The target is an envelope stress response protein of the Asp23/Gls24 family from a Clostridiales bacterium, possibly a single domain of it. The binder is a nanobody of 124 residues, numbered sequentially along its chain rather than by an antibody convention. All structures and binding effects described here are computed, not measured.

Target sequence: MKLITKRGAIYITDEVIASICGYAALSCFGVKGMARKSLKDGIICLPKGHFPKGVKIRVENNRIDIELHVVIEHGVNMRTVGQSIMSEVRYTVESVTGVKVNRVDVYIDAVTVSHVN

Starting nanobody: QVQLQQSGGGLVQAGGSLRLSCAASGRTSGILEMGWFRQAPGKEREFVGGIPVITGRTTYADSVRGRFTISRDDAKATVYLQMNSLKPEDTAVYYCATQYYPGGTWGGSAEIIWGQGTQVTVSS

Predicted starting complex, target first:
């Protein structure tokens, strides 16, 4: 993604935007982590350094579309958490980077239980 | 890890004001958001409001918007809830909460850490 200034251009990679998205989503109450789909392991929580892999960025008409894959805590309201993620990710990306966001789609890929053996 | 210590609360007349405090101690660098929930007798615990550490953008439940204000002390891991124009319907146990990510080598997940709770009672 490219930002034009009077002194030149600022280039922001999809990976940087995806990292910002991951931190923003993770800050929402009830979010356990970012997710990825693996043929071997199914859907798993991504560790902190892997957040970009749970986020897809598409540039369209000088704006970005964001697709997020998350794992949420059992017992939380999925609609409420999803709406919080959409709002917080849009706000954080736009305020931190100045990049305009067209849409944020949230995929709740898994729900975790509080007792893991 | 991180512990939350709440203070404030008590009995107040309708229309009055009250300020709650919540101080975090321990590994506070893992805190991603601080906020408040409440639980009235016989009801589910409900979100009141929160403030993410990164953006500082406060959010509020519709039932308290315009009456409650959340602020955070930049130098401390402390969050405040200023409650104005209190109504009897605001009577509840108020819980401080953090969205906490411990960070580390385990591929950790975020979790909600709760304070001990404090009673707020609003009389008519």
């Amino acid at each position: 993604m490219k930002l034009i200034t009077k002194r030149g251009a600022i280039y922001i990679t999809d990976e940087v935007i995806a990292s910002i998205c991951g931190y923003a989503a993770l800050s929402c109450f009830g979010v356990k982590g970012m997710a990825r789909k693996s043929l071997k392991d199914g859907i798993i929580c991504l560790p902190k350094g892997h957040f970009p892999k749970g986020v897809k960025i598409r540039v369209e008409n000088n704006r970005i579309d964001i697709e997020l894959h998350v794992v949420i805590e059992h017992g939380v309201n999925m609609r409420t958490v999803g709406q919080s993620i959409m709002s917080e990710v849009r706000y954080t990306v736009e305020s931190v980077t100045g990049v305009k966001v067209n849409r944020v789609d949230v995929y709740i890929d898994a729900v975790t239980v509080s007792h893991v053996n | 890890q991180v512990q939350l210590q709440q203070s404030g609360g008590g009995l107040v007349q309708a229309g009055g004001s009250l300020r709650l405090s919540c101080a975090a101690s321990g590994r506070t660098s893992g805190i991603l958001e601080m906020g408040w929930f409440r639980q009235a007798p016989g009801k589910e615990r409900e979100f009141v409001g929160g403030i993410p550490v990164i953006t500082g953008r406060t959010t509020y439940a519709d039932s308290v918007r315009g009456r409650f204000t959340i602020s955070r002390d930049d130098a401390k891991a402390t969050v405040y809830l200023q409650m104005n124009s209190l109504k009897p319907e605001d009577t509840a146990v108020y819980y401080c909460a953090t969205q906490y990510y411990p960070g580390g080598t385990w591929g950790g997940s975020a979790e909600i850490i709760w304070g001990q709770g404090t009673q707020v009672t609003v009389s008519s």

The site on the target includes a helix bearing Y23, L26 and S27, the loop from C28 to V31, and the strand residue K32. A stretch from I44 to F51 and a helical face bearing S87, E88, Y91 and T92 complete it. The nanobody meets the helical face with CDR2, and the region around F29 with CDR1, CDR3 and its framework. Each mutant carries one or more swaps in the nanobody and is compared with the incumbent, the best design so far, which at first is the starting sequence.

The first mutant, G108P, ranks far lower than the incumbent. G108 lies in CDR3 and has no lasting contact with the target, yet with proline there the complex cannot be modelled reliably. Glycine allows backbone angles that proline forbids, so the swap may distort the loop just before A110, which hydrogen-bonds to the target's K32.

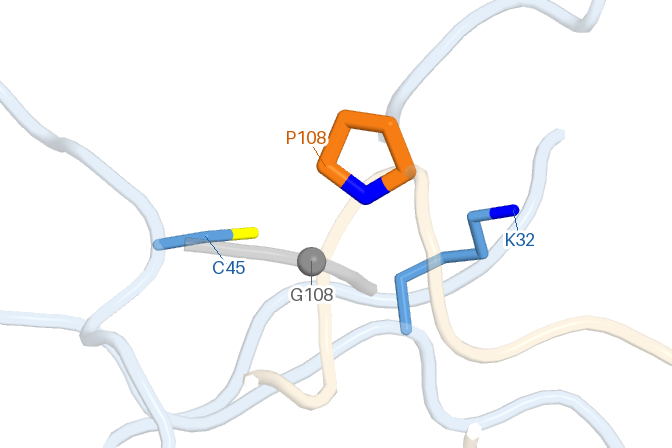
G108P laid onto the incumbent's pose near target K32 and C45, with the old side chain gray, the new one orange and target residues blue. Throughout, dashed lines are the polar contacts of just the one model drawn; a bond that most other predictions lack is treated as absent in the text.

Q99T, also in CDR3, ranks lower. The glutamine hydrogen-bonds to the backbone of target L26, C28 and V31 while resting against S27, C28 and F29. Threonine is polar too, but probably too short to reach that backbone, although the mutant's placement is too uncertain to confirm this.

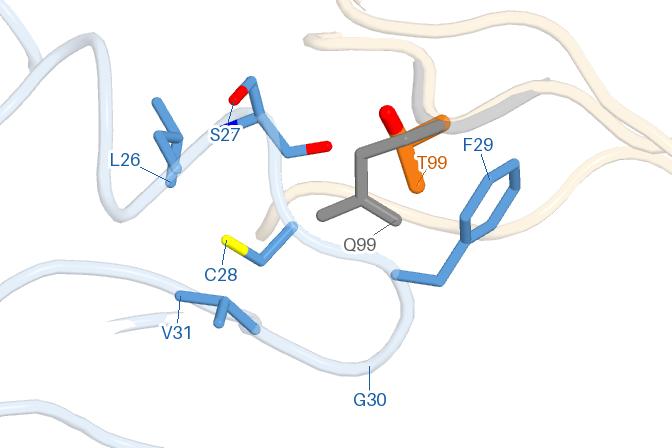
Q99T laid onto the incumbent's pose beside target residues L26 to V31.

Together, P52L and Y101F rank far lower. In the incumbent, P52 of CDR2 grazes the target's E88, and Y101 of CDR3 leans on its L26 and K48. The mutant has no dependable binding arrangement. Losing the proline's rigidity or the tyrosine's hydroxyl could be responsible, and the two effects cannot be separated.

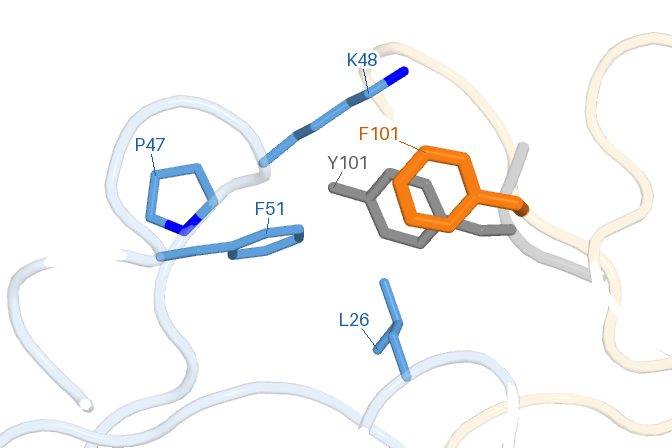
Y101F laid onto the incumbent's pose near target L26, P47, K48 and F51.

With G103R, the design ranks far lower. This CDR3 glycine has no persistent target contact in the incumbent, and the mutant's position is unresolved, so contacts do not explain the result. A large, charged side chain may disturb a turn that needs glycine's freedom.

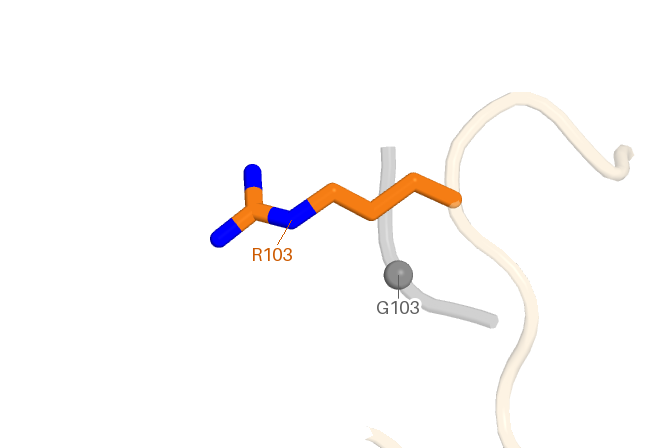
G103R laid onto the incumbent's pose, with no target residue close enough to be drawn.

Q99L ranks far lower than the incumbent and leaves the docking uncertain. Leucine keeps roughly the bulk of glutamine and could in principle lie against the target's F29, but its side chain cannot hydrogen-bond to the backbone of L26, C28 or V31. Taken with the threonine mutant, this suggests that the position needs both reach and suitable polarity.

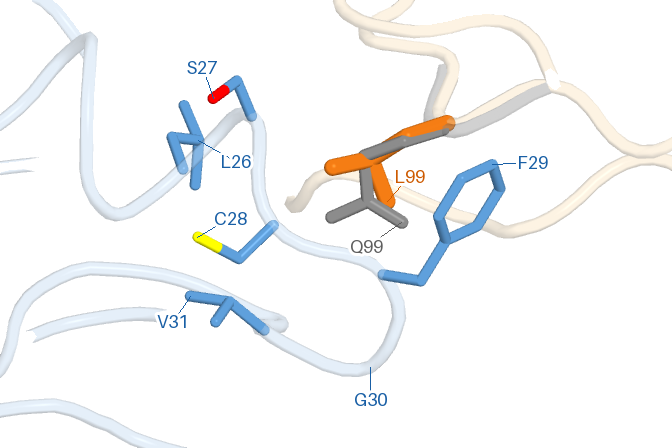
Q99L laid onto the incumbent's pose beside target residues L26 to V31.

The mutant combining L32N and G107A ranks far lower. L32 of CDR1 sits against target L26 and S27, while G107 of CDR3 only brushes P47. No trustworthy complex emerges after the swaps. Asparagine may be a poor partner for the target's leucine, or alanine may strain CDR3, but neither is tested alone.

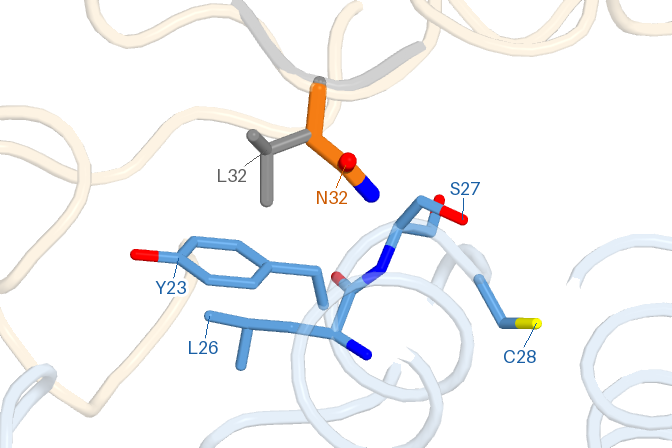
L32N laid onto the incumbent's pose near target Y23, L26, S27 and C28.

Pairing L32Q with I112R also ranks far lower, again without a well-defined binding mode. Both swaps replace a hydrocarbon side chain with a polar or charged one: L32 covers target L26 and S27, and I112 of CDR3 lies against F29. Lost hydrophobic contact is a plausible cause, though it cannot be assigned to either position.

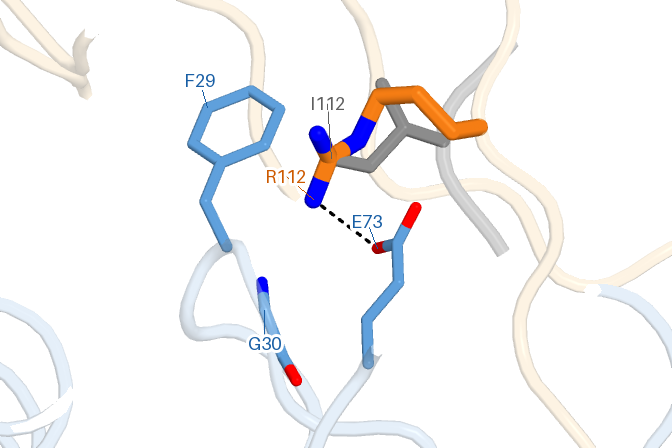
I112R shown with target F29, G30 and E73.

A110Q ranks far lower. This CDR3 alanine touches target L26 and K32, and its main chain hydrogen-bonds to K32, including a backbone-to-backbone bond. Glutamine has the same main-chain atoms, but the mutant cannot be placed with confidence. Such close approach of the two chains probably leaves little room for a longer side chain.

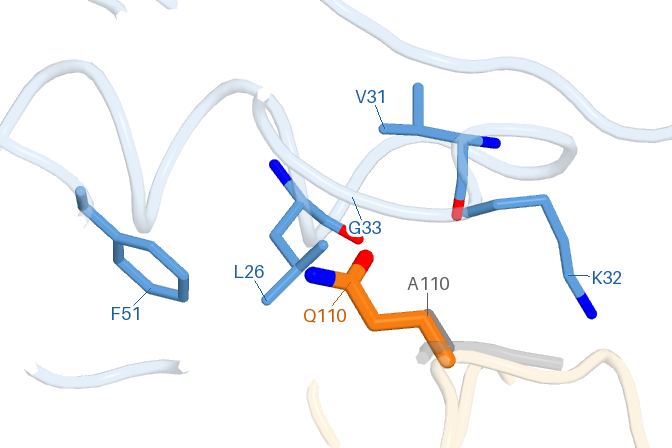
A110Q laid onto the incumbent's pose near target L26, V31, K32, G33 and F51.

I54L, in CDR2, ranks higher and becomes the incumbent. Isoleucine only skims the target's Y23, whereas leucine settles against it. The two side chains are equally large and similarly hydrophobic, so shape is the likely difference: leucine branches one carbon farther from the backbone, which may bring its methyl groups closer to the ring.

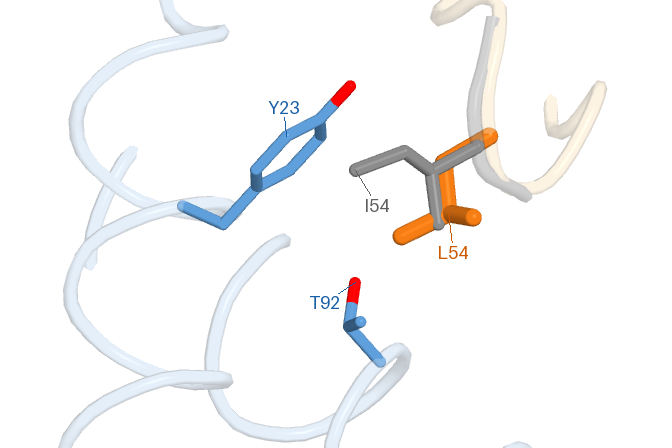
I54L shown with target Y23 and T92.

At the same position, L54G ranks far lower than the new incumbent. Glycine removes the side chain that meets target Y23, and the modelled complex becomes unreliable. Hydrophobic bulk appears useful here, although the added flexibility of CDR2 could also contribute. Leucine stays.

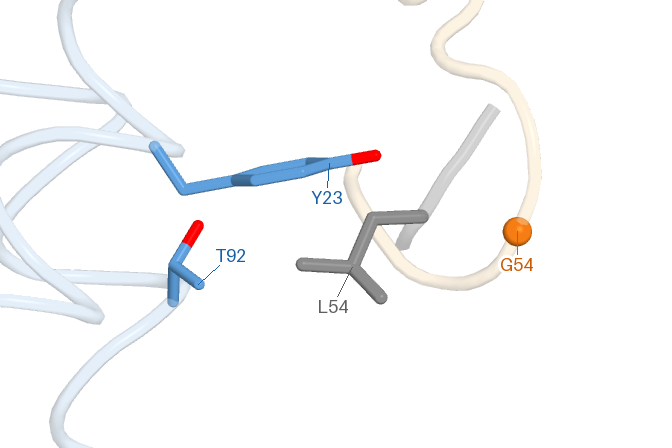
L54G laid onto the incumbent's pose near target Y23 and T92.

T55S with S109G ranks far higher, and both swaps are carried forward. In CDR2, serine keeps threonine's hydrogen bond to target E88 and its contact with Y91, but gives up T92, which the nanobody's L54 now touches. In CDR3, G109 only grazes K32, against which the serine rested. The nanobody's R57 also loses a hydrogen bond to the backbone of S87. These contacts do not readily explain so large a gain. Smaller residues may let the loops seat more comfortably, but the credit belongs to the pair.

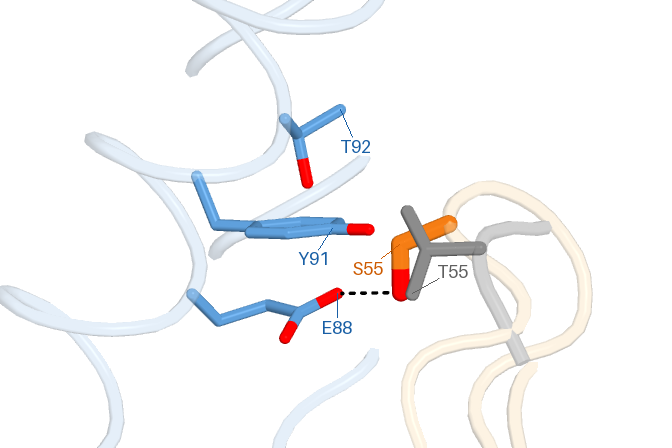
T55S shown with target E88, Y91 and T92.

Q99K ranks far lower, even though lysine keeps the hydrogen bonds to the backbone of target L26, C28 and V31 and still touches F29. It loses glutamine's contact with S27 and C28. Elsewhere in the nanobody, L54 leaves Y23 and A110 leaves L26, while E33 gains contact with S27 and R57 regains the S87 backbone. Partly burying a positive charge may cost more than the bonds repay. Of the side chains tried here, only glutamine combines reach, hydrogen bonding and neutrality.

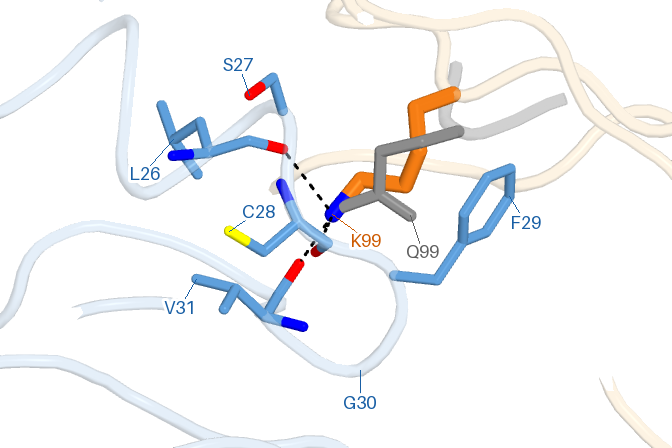
Q99K shown with target residues L26 to V31.

The CDR1 swap E33I ranks higher and joins the incumbent. Glutamate places a charged group near the target's F29, whereas isoleucine offers that ring a hydrocarbon surface and also touches S27. The better chemical match probably helps, but the neighbours adjust too. The nanobody's L32 trades its packing against S27 for a main-chain hydrogen bond to it, and P52 gains contact with S27. Q99 leaves S27 and adds a bond to the G30 backbone. L54 no longer meets Y23, so that contact is evidently not indispensable.

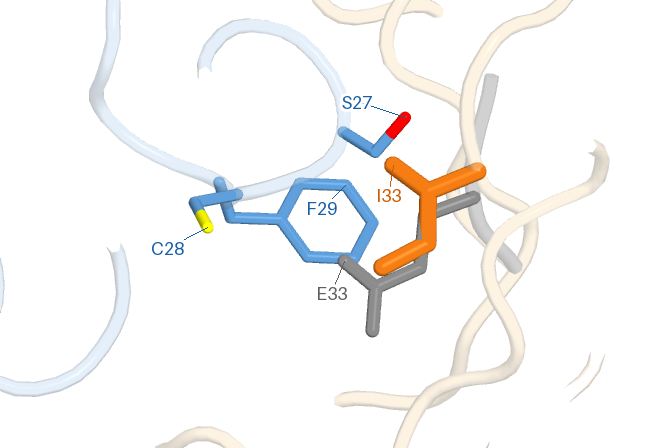
E33I shown with target S27, C28 and F29.

S55H ranks lower. Serine hydrogen-bonds to target E88 and touches Y91, while histidine bonds to both E88 and T92 and lies against E88, Y91 and T92. The nanobody's I112 also regains contact with F29. However, P52 loses its contact with E88, and R57 its hydrogen bond to S87. The larger ring may crowd its CDR2 neighbours, so that a residue with richer contacts of its own makes a poorer interface overall.

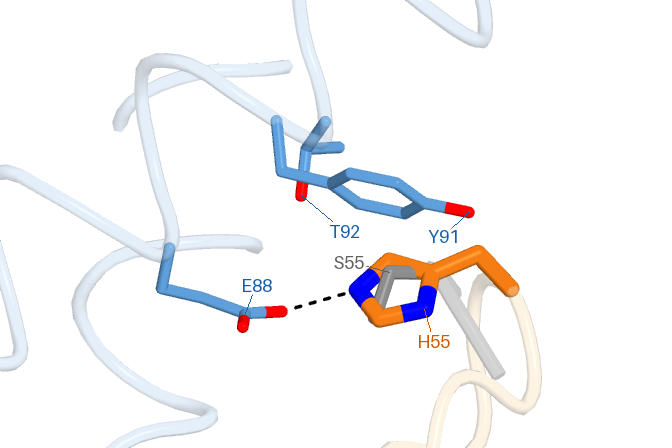
S55H shown with target E88, Y91 and T92.

P102N with T105S ranks about level with the incumbent, which stays in place. Both positions lie in CDR3, at the fringe of the interface. Asparagine loses proline's faint contact with target K48, and serine skims P47 much as threonine does. The nanobody's I112 picks up F29, without evident benefit. Little change is consistent with side chains that hardly engage the target.

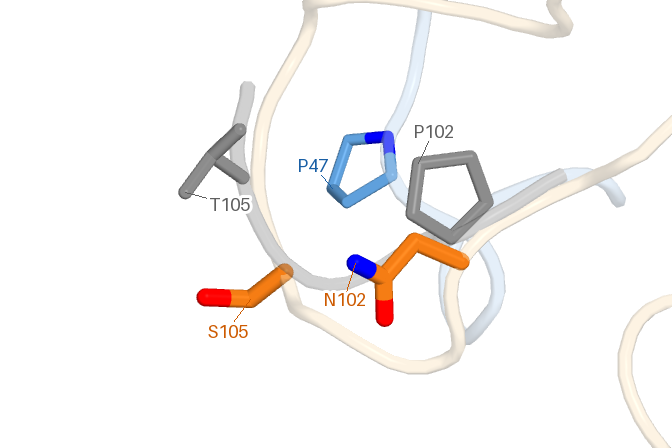
T105S and P102N shown with target P47.

R57H leaves the ranking essentially unchanged and is not kept. This CDR2 arginine forms a salt bridge with target E88, hydrogen-bonds to S87 and lies against Y91. Histidine retains Y91 and hydrogen-bonds to E88, but lacks the salt bridge and the S87 bond, while the nanobody's S55 gains contact with T92. The charge pair therefore seems replaceable when a polar link to E88 and contact with Y91 remain.

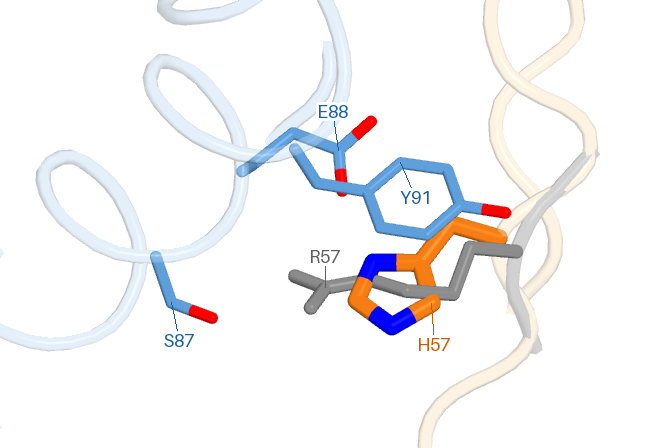
R57H shown with target S87, E88 and Y91.

The best design overall carries E33I, I54L, T55S and S109G. It ranks far higher than the starting nanobody, and its interface is predicted with confidence.

Final nanobody: QVQLQQSGGGLVQAGGSLRLSCAASGRTSGILIMGWFRQAPGKEREFVGGIPVLSGRTTYADSVRGRFTISRDDAKATVYLQMNSLKPEDTAVYYCATQYYPGGTWGGGAEIIWGQGTQVTVSS

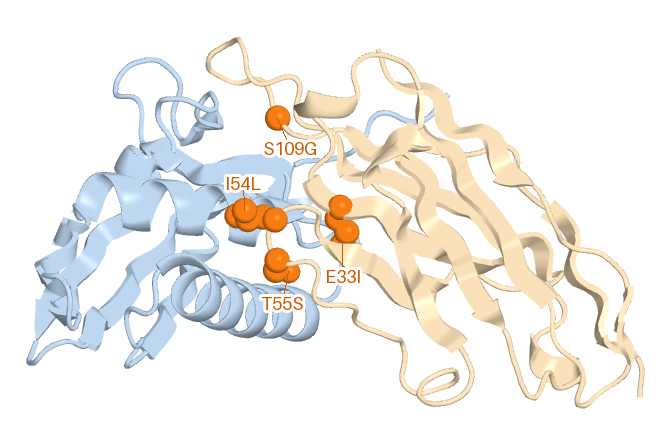
The whole final complex, with the target pale blue, the nanobody pale orange and side chains that differ from the start as orange spheres.

For this target, the predictions favor a hydrophobic setting for F29 and a neutral hydrogen-bond donor for the backbone around it. The nanobody's I33, A97 and framework residues F37 and F47 surround the ring, with isoleucine preferred to glutamate at 33. Q99 bonds to the backbone of L26, C28, G30 and V31, and threonine, leucine and lysine all rank lower there. L32 and Y101 cover the target's L26 and are worth keeping, although both were changed only in combination with other swaps.

On the helical face, the predictions favor leucine at nanobody position 54, finally lying against T92, and a small hydroxyl side chain at 55 to bond with E88. Position 57 accepts arginine or histidine, each able to meet both E88 and Y91.

Along CDR3, they favor small residues that let the main chain approach the target. In the final model, A110 hydrogen-bonds to K32, G103 to K48 and G107 to C45, while W106 lies against I44, L46, P47 and H50. Glycine at 109 is favored together with serine at 55. The changes to avoid are added bulk at 55 or 110, loss of the side chain at 54, a positive charge at 99, and arginine or proline in place of G103 or G108 respectively, glycines that appear to matter even when they make no steady contact.